The target is a glutaredoxin domain-containing protein from leotiomyceta.

Target sequence: MFILRRLFQTAALPEAMAAAKTKAQQIIDENGVAVFSKSYCPYCNATKRLLDSVGAKYYVLELDQVSDGSEIQSALEEMTGQRTVPNVFINRKHIGGNSDVQARKDDLKDLLAEAGAI

Starting minibinder sequence: SRRDEEIDRELYEFMERFDGDISDLHRYFEEFVRRRARRGGDELDEKEKEEYYEKAEEYIDAKRRRRA

Here is the predicted structure of the unmutated complex.
């Protein structure tokens, strides 16, 4: 067990975690496709390229570019079990990361059409 | 698991030596993956790479906060 991880993690206050969950859920609810991302991450860029290739409309929140990004990431982990980016939602359903989206290539257009994103 | 704990240990030892910009981290992480393959370690699948890359990023972020 690596105690170092626990010493360097920022514990979110209960109010900050609740606010982060609300913000994440609002983004998921208001957008047919929501991509929680980090701007430097090649896995996030791969997902964006796939969505672009099929003409999808999608919302991106770059967690590395917002002050509450770490709280939102922790909230998403609590809500879904996934801490990694990209963290992708289509039609309010958790799809997963880049490997999960790439695995859905065959029905991606149908999913996006149902979400109103194409 | 014991495999995950062993990979974690190897990863954090390798990442301790990283001193580049965050935009170079993935290239450095790919070297970790290549070193494991050269030493006969089992291959990481794409989902595992995403997960270990996240762990590497968090390690570097924490390391940077200590030095700041």
């Amino acid at each position: 067990m690596f105690i170092l991880r626990r010493l360097f993690q920022t514990a979110a206050l209960p109010e900050a975690m609740a606010a982060a969950k609300t913000k994440a859920q609002q983004i998921i609810d208001e957008n047919g496709v929501a991509v929680f991302s980090k701007s430097y991450c090649p896995y996030c860029n791969a997902t964006k390229r796939l969505l672009d290739s099929v003409g999808a409309k999608y919302y991106v929140l770059e967690l590395d570019q917002v002050s509450d990004g770490s709280e939102i990431q922790s909230a998403l982990e609590e809500m879904t079990g996934q801490r990694t980016v990209p963290n992708v939602f289509i039609n309010r359903k958790h799809i997963g990361g880049n490997s999960d989206v790439q695995a859905r290539k065959d029905d991606l257009k149908d999913l996006l059409a149902e979400a109103g994103a194409i | 698991s014991r495999r995950d704990e062993e990979i974690d240990r190897e990863l954090y030892e390798f990442m301790e030596r990283f001193d580049g910009d965050i935009s170079d981290l993935h290239r450095y992480f790919e070297e970790f993956v290549r070193r494991r393959a050269r030493r006969g370690g089992d291959e990481l699948d794409e989902k595992e790479k995403e997960e270990y890359y996240e762990k590497a990023e968090e390690y570097i972020d924490a390391k940077r906060r200590r030095r700041a």

Nothing here was tested in an assay: all structures and effects on binding are model predictions.

What is the predicted consequence of D4E+Y53F for target engagement? The binder's D4, in helix 1, makes no steady contact, while its Y53, in helix 3, rests against target Y43.

Result: Probably stronger engagement, and this candidate becomes the working design. E4 stays uninvolved, but F53 reaches across target Y40, C41, P42 and Y43. Losing the hydroxyl likely lets the ring settle into this largely nonpolar patch, though neither replacement is tried alone.

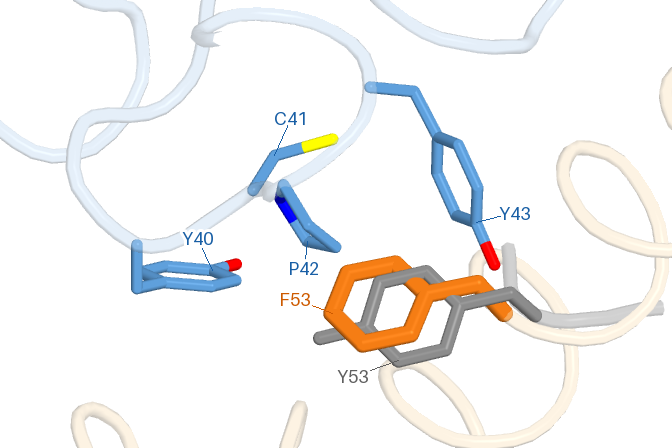
Y53F beside target Y40, C41, P42 and Y43, with the old side chain gray, the new one orange and target residues blue. Here and below, any dashes link polar atoms that lie close in one sampled model; some don't hold up in repeat predictions, and the text doesn't count them.

Would E50V+E58Y help or hurt the interaction? Both sit in helix 3. E50 lies against target Y43 and N98 and hydrogen-bonds to the N98 and S99 backbone and to S99 itself; E58 forms a salt bridge with target R83.

Result: Hurt badly, by prediction. The model finds no reliable binding position. Valine cannot reproduce the glutamate's hydrogen bonds, a plausible cause, although position 58 changes too.

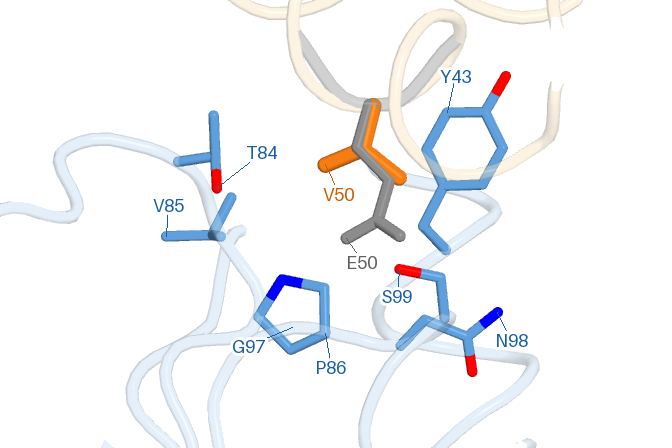
E50V laid onto the earlier pose, near target Y43, N98 and S99.

Is F53W+E57M predicted to be better, worse or a tie? F53 covers target Y40 through Y43. E57, in helix 3, leans on target K38 and Y40, salt-bridging the first and hydrogen-bonding to the second.

Result: Worse. The binder shifts, W53 misses target C41, M57 keeps only packing, and E50 lets go of target N98. The larger ring may fit poorly, or the lost polar bonds may matter.

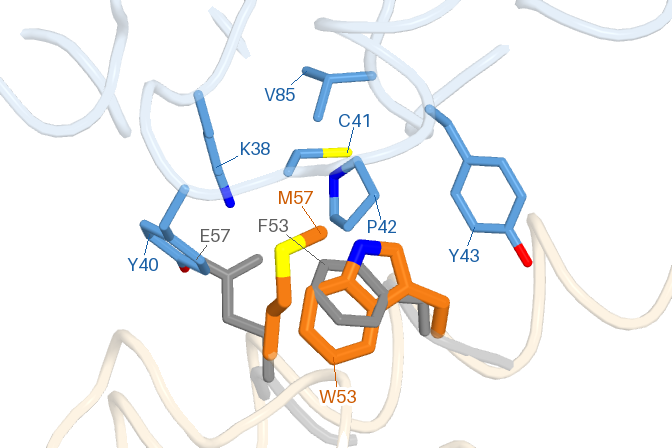
F53W+E57M near target K38, Y40, C41, P42 and Y43.

What's the binding verdict on F53H+E54Q? Next to F53 and its nonpolar patch, E54 forms salt bridges with target K38 and R83, hydrogen-bonds to Q73 and touches T84.

Result: Unfavorable, with much weaker predicted binding. H53 retains only target Y43, and Q54 keeps Q73 and T84 but no salt bridges. A smaller, more polar ring probably covers the patch poorly, though the lost charge could contribute.

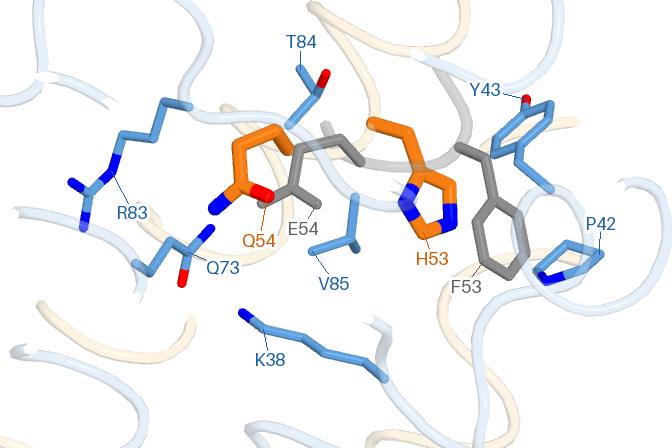
F53H+E54Q near target K38, Y43, Q73, R83 and T84.

How should E54N+E58D affect target engagement? These replacements shorten two acidic residues that both pair with target R83, with E54 also reaching K38, Q73 and T84.

Result: Probably stronger engagement, and the pair is carried forward. N54 gives up the salt bridges and the Q73 bond, stays against target T84 and hydrogen-bonds to the V85 backbone. D58 both pairs with and lies against target R83. Shorter polar groups seem to suit this loop, so position 54 need not be charged.

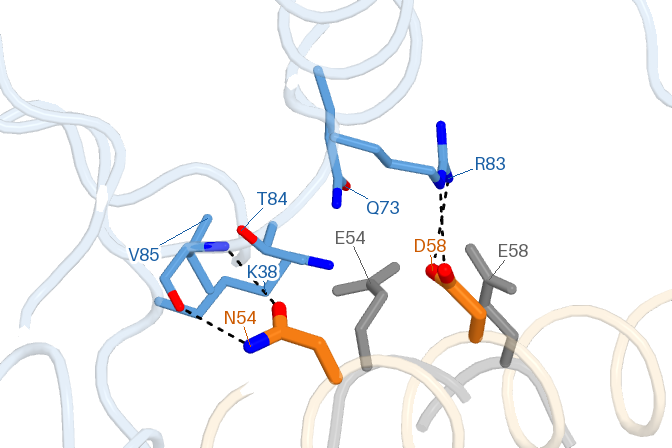
E54N+E58D near target K38, Q73, R83, T84 and V85.

Would D58Y+R65W help or hurt? D58 holds target R83, and R65, late in helix 3, only grazes target S70.

Result: Neither, really, in the model, so the working design stands. Neither aromatic residue makes a steady contact. The R83 salt bridge appears dispensable, perhaps offset by binder L25 and K49 now meeting target Y40 and Y43.

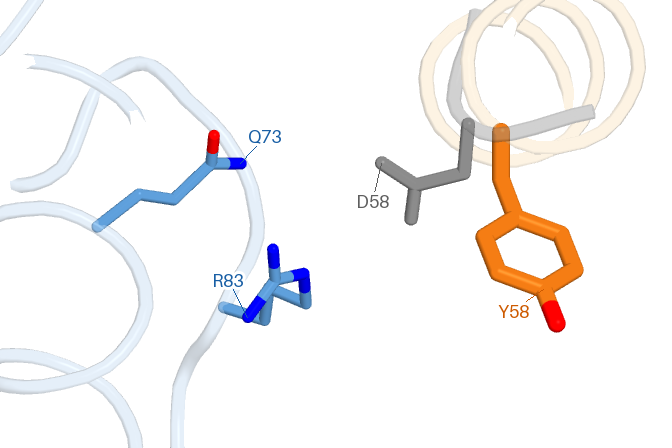
D58Y near target Q73 and R83.

Which tag fits N54V+E57Q: better, worse or tie? N54 bonds to the target's V85 backbone, and E57 bonds to target K38 and Y40.

Result: Predicted to be far worse. V54 merely rests on target R83 and T84, Q57 only on Y40, and E50 loses its hold on target N98. Removing polar anchors at both positions is the likely cost.

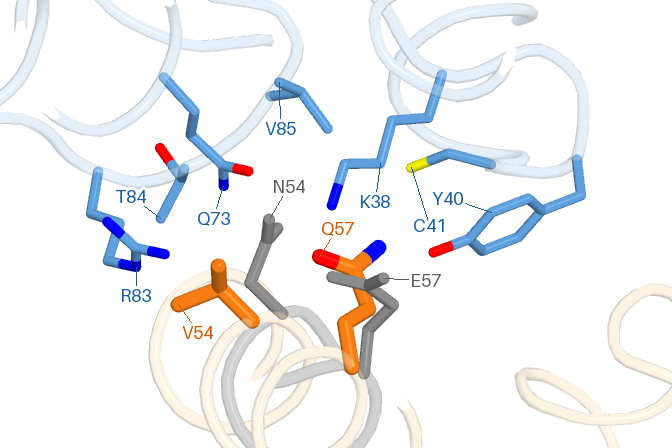
N54V+E57Q near target K38, Y40, R83, T84 and V85.

What's the verdict on H26W+D58I? H26, in helix 2, touches target P42, while D58 pairs with target R83.

Result: Unfavorable, with much weaker binding expected. Yet W26 adds target Y43, and I58 lies against R83 and T84. These contacts do not explain the drop, especially since the previous loss of the R83 bridge was tolerated.

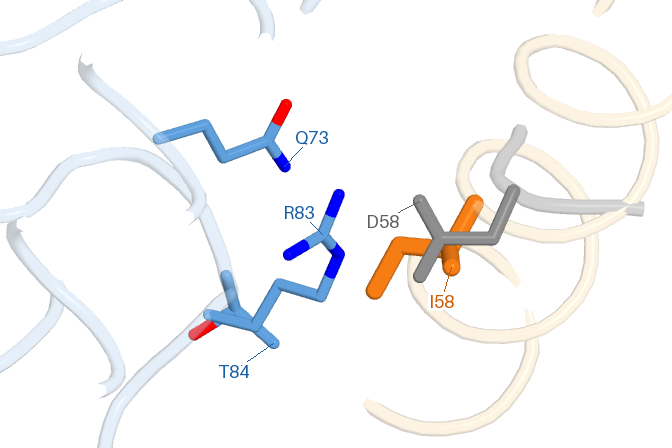
D58I near target Q73, R83 and T84.

What do you predict F14W+I60V does to engagement? Neither F14 in helix 1 nor I60 in helix 3 steadily touches the target.

Result: Probably no change, and the candidate is set aside. Both new residues also stay clear of the target, which likely explains the indifference.

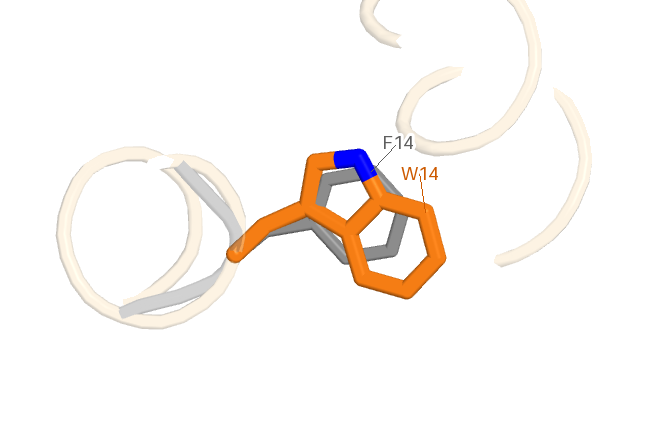
F14W, with no target residue close enough to draw.

Would K49V+E57F help or hurt? K49, in helix 3, brushes target Y43, and E57 bonds to target K38 and Y40.

Result: The model says it hurts greatly. V49 still just brushes Y43, but F57 leaves Y40 and only leans on K38, while D58 switches from target R83 to K38. A bulky, uncharged ring at 57 is the likelier culprit.

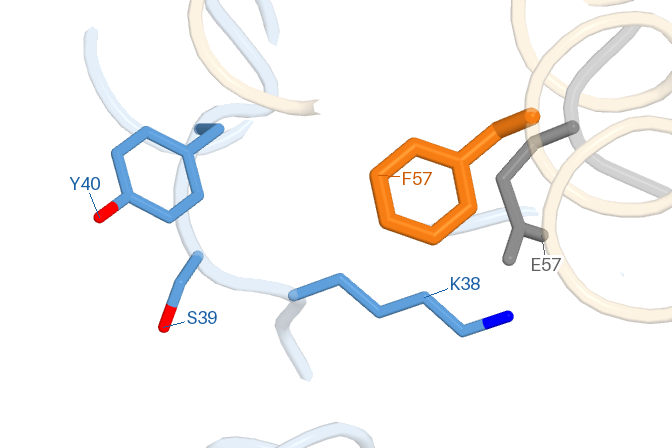
E57F near target K38, S39 and Y40.

Is I22Y+D58H better, worse or a tie? I22, in helix 2, sits against target Y40, and D58 pairs with target R83.

Result: A predicted tie, so neither replacement is kept. Y22 still meets Y40, H58 hardly reaches R83, and binder D61 picks up a salt bridge with target K38. Position 22 seems to have room for a ring.

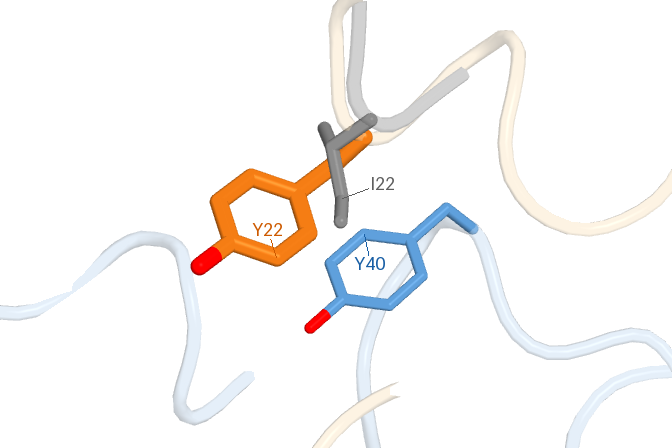
I22Y beside target Y40.

What's the binding verdict on E50Y+N54T? E50 hydrogen-bonds to the target backbone at N98 and S99, and N54 does so at V85.

Result: Unfavorable, with far weaker predicted binding and no dependable pose. Both new residues carry hydroxyls, but their shapes probably cannot restore those backbone bonds.

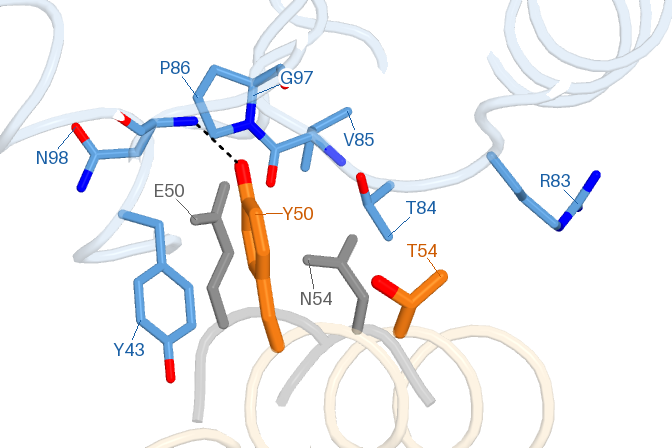
E50Y+N54T near target Y43, T84, V85 and N98.

What consequence would you expect from E50L+N54M? Here nonpolar side chains replace the same partners of the target's N98, S99 and V85 backbone.

Result: Probably much weaker engagement. The model cannot place the binder convincingly. Exposed backbone groups need polar partners, which likely makes hydrophobic bulk a poor substitute.

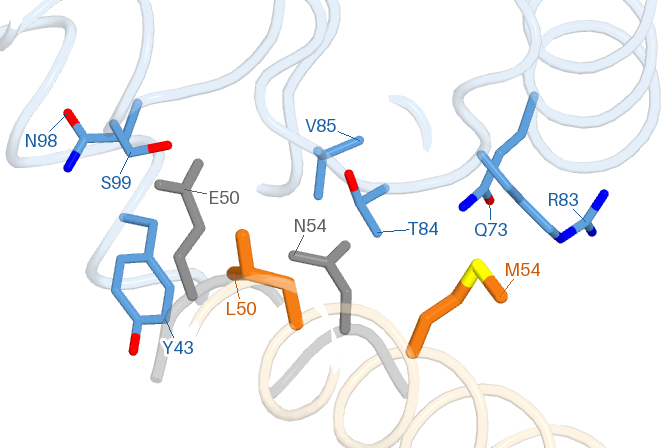
E50L+N54M near target Y43, T84, V85, N98 and S99.

Would I22A+R65G help or hurt? I22 contacts target Y40, and R65 skims target S70.

Result: Hurt, according to the prediction. A22 still touches Y40, while G65 touches nothing steadily. Alanine may cover the ring less well, or glycine may loosen helix 3; the candidate cannot separate the two.

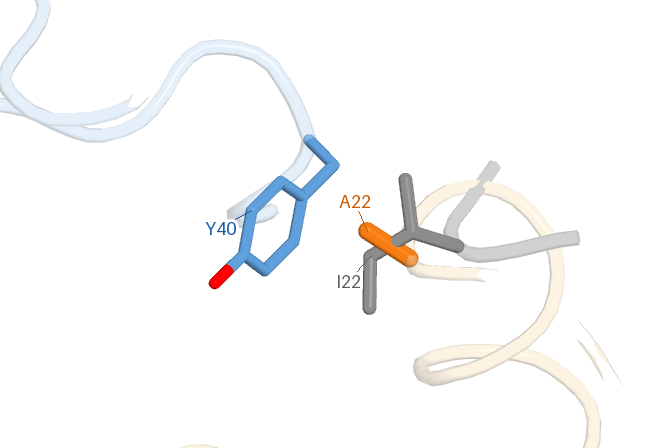
I22A beside target Y40.

How would you tag L25E+E50F: better, worse or tie? L25, in helix 2, is at the fringe of target Y40, and E50 engages target Y43, N98 and S99.

Result: Far worse in the model, with no trustworthy pose. Every candidate so far that removes the acid at 50 ends this way, which implicates that position, although the new charge at 25 may also disturb the fold.

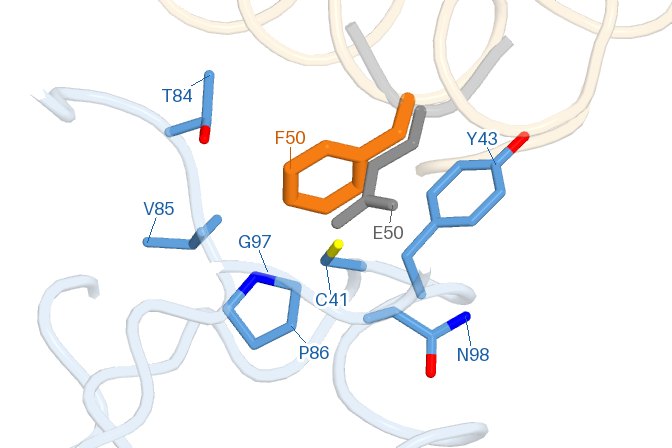
E50F laid onto the earlier pose, near target Y43, G97 and N98.

What's the verdict on E57A+R67A? E57 has its salt bridge to target K38 and hydrogen bond to Y40, while R67, near the end of helix 3, has no steady partner.

Result: Favorable, with stronger predicted binding, making this the working design. A57 keeps contact with target Y40, F53 regains it, and D58 adds a salt bridge to target K38 and a hydrogen bond to Q73. A67 remains uninvolved. Alanine at 57 plausibly makes room for its neighbors, whereas the larger uncharged residues tried there lose glutamate's bonds without freeing space.

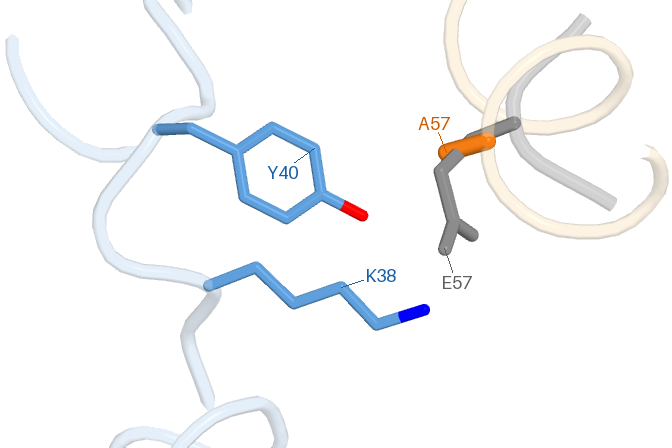
E57A near target K38 and Y40.

What should D8E+E43P do to engagement? The binder's D8, in helix 1, and its E43, in a loop, both lack steady target contacts.

Result: Probably nothing, and the working design stays. Neither new residue engages the target, and the loop apparently accommodates proline.

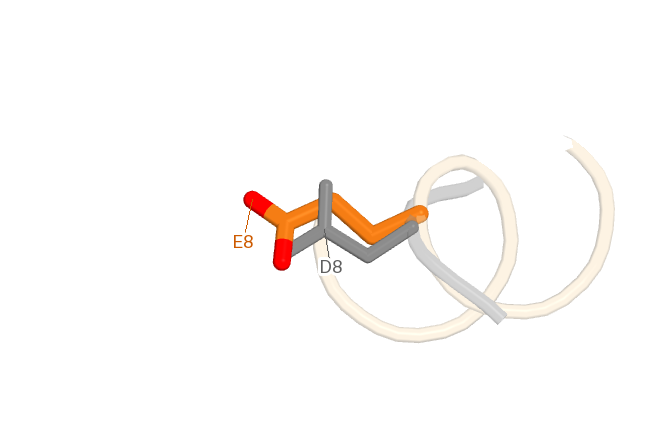
D8E, with no target residue close enough to draw.

Would I22L+A57L help or hurt? Both I22 and A57 rest against target Y40.

Result: A large loss is predicted. L22 keeps Y40, but L57 contacts target K38 instead, and F53 loses Y40 as well. This fits the idea that uncharged bulk at 57 crowds the site, though I22L could contribute.

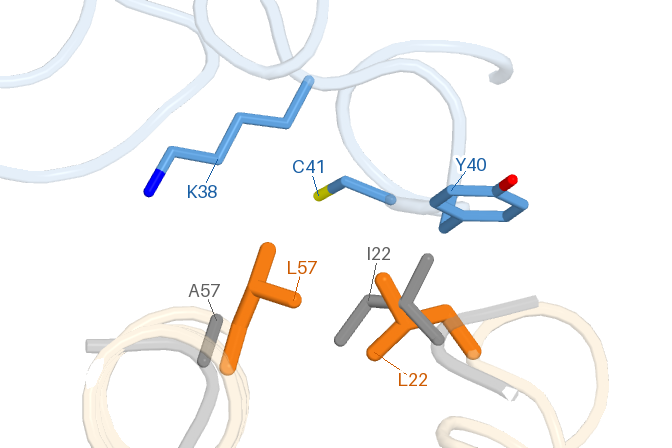
I22L+A57L near target K38, Y40 and C41.

Is E50D+F53Y better, worse or a tie? E50 reaches target Y43 and the N98 and S99 backbone, while F53 spans target Y40 through Y43.

Result: Far worse, by prediction. D50 retains only Y43, and Y53 loses Y40. Aspartate keeps the charge but seems too short for the backbone bonds, and the restored hydroxyl may add to the cost.

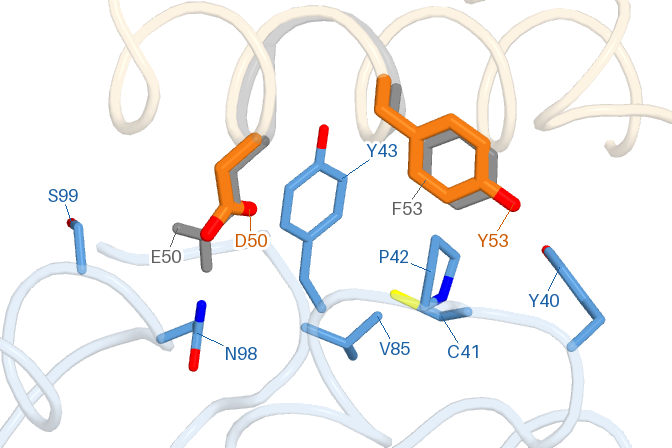
E50D+F53Y near target Y40, P42, Y43, N98 and S99.

The best design overall carries D4E+Y53F+E54N+E57A+E58D+R67A. It is predicted to bind far better than the start, with a confidently modelled interface.

Final sequence: SRREEEIDRELYEFMERFDGDISDLHRYFEEFVRRRARRGGDELDEKEKEEYFNKAADYIDAKRRRAA

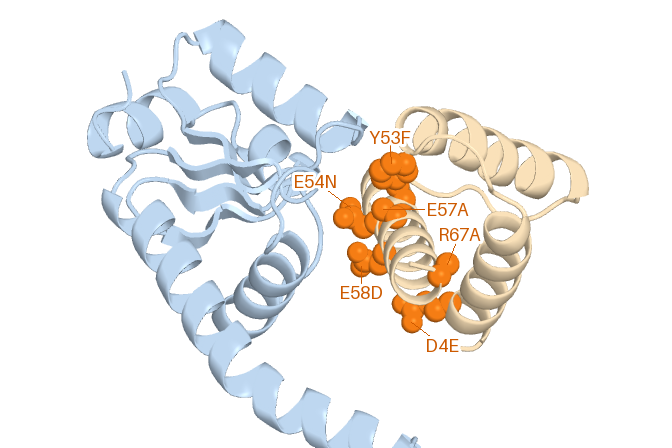
The final complex, with the target pale blue, the binder pale orange and side chains that differ from the start as orange spheres.

For this target, the predictions favor an interface carried by helix 3. They favor glutamate at binder position 50, long enough to reach the target's N98 and S99 backbone, and phenylalanine at 53 across target Y40, C41, P42 and Y43. Asparagine suits 54, bonding to the target's V85 backbone, and alanine suits 57, beside target Y40. Aspartate at 58 links target K38, Q73 and R83, though that position looked more forgiving while 57 was still glutamate. From helix 2, I22 and H26 support the contact with target Y40 and P42.

Since replacements came in pairs, individual roles remain inferences. Still, the predictions argue against shortening or removing the acid at 50, polar or oversized rings at 53, nonpolar residues at 54, and large uncharged side chains at 57.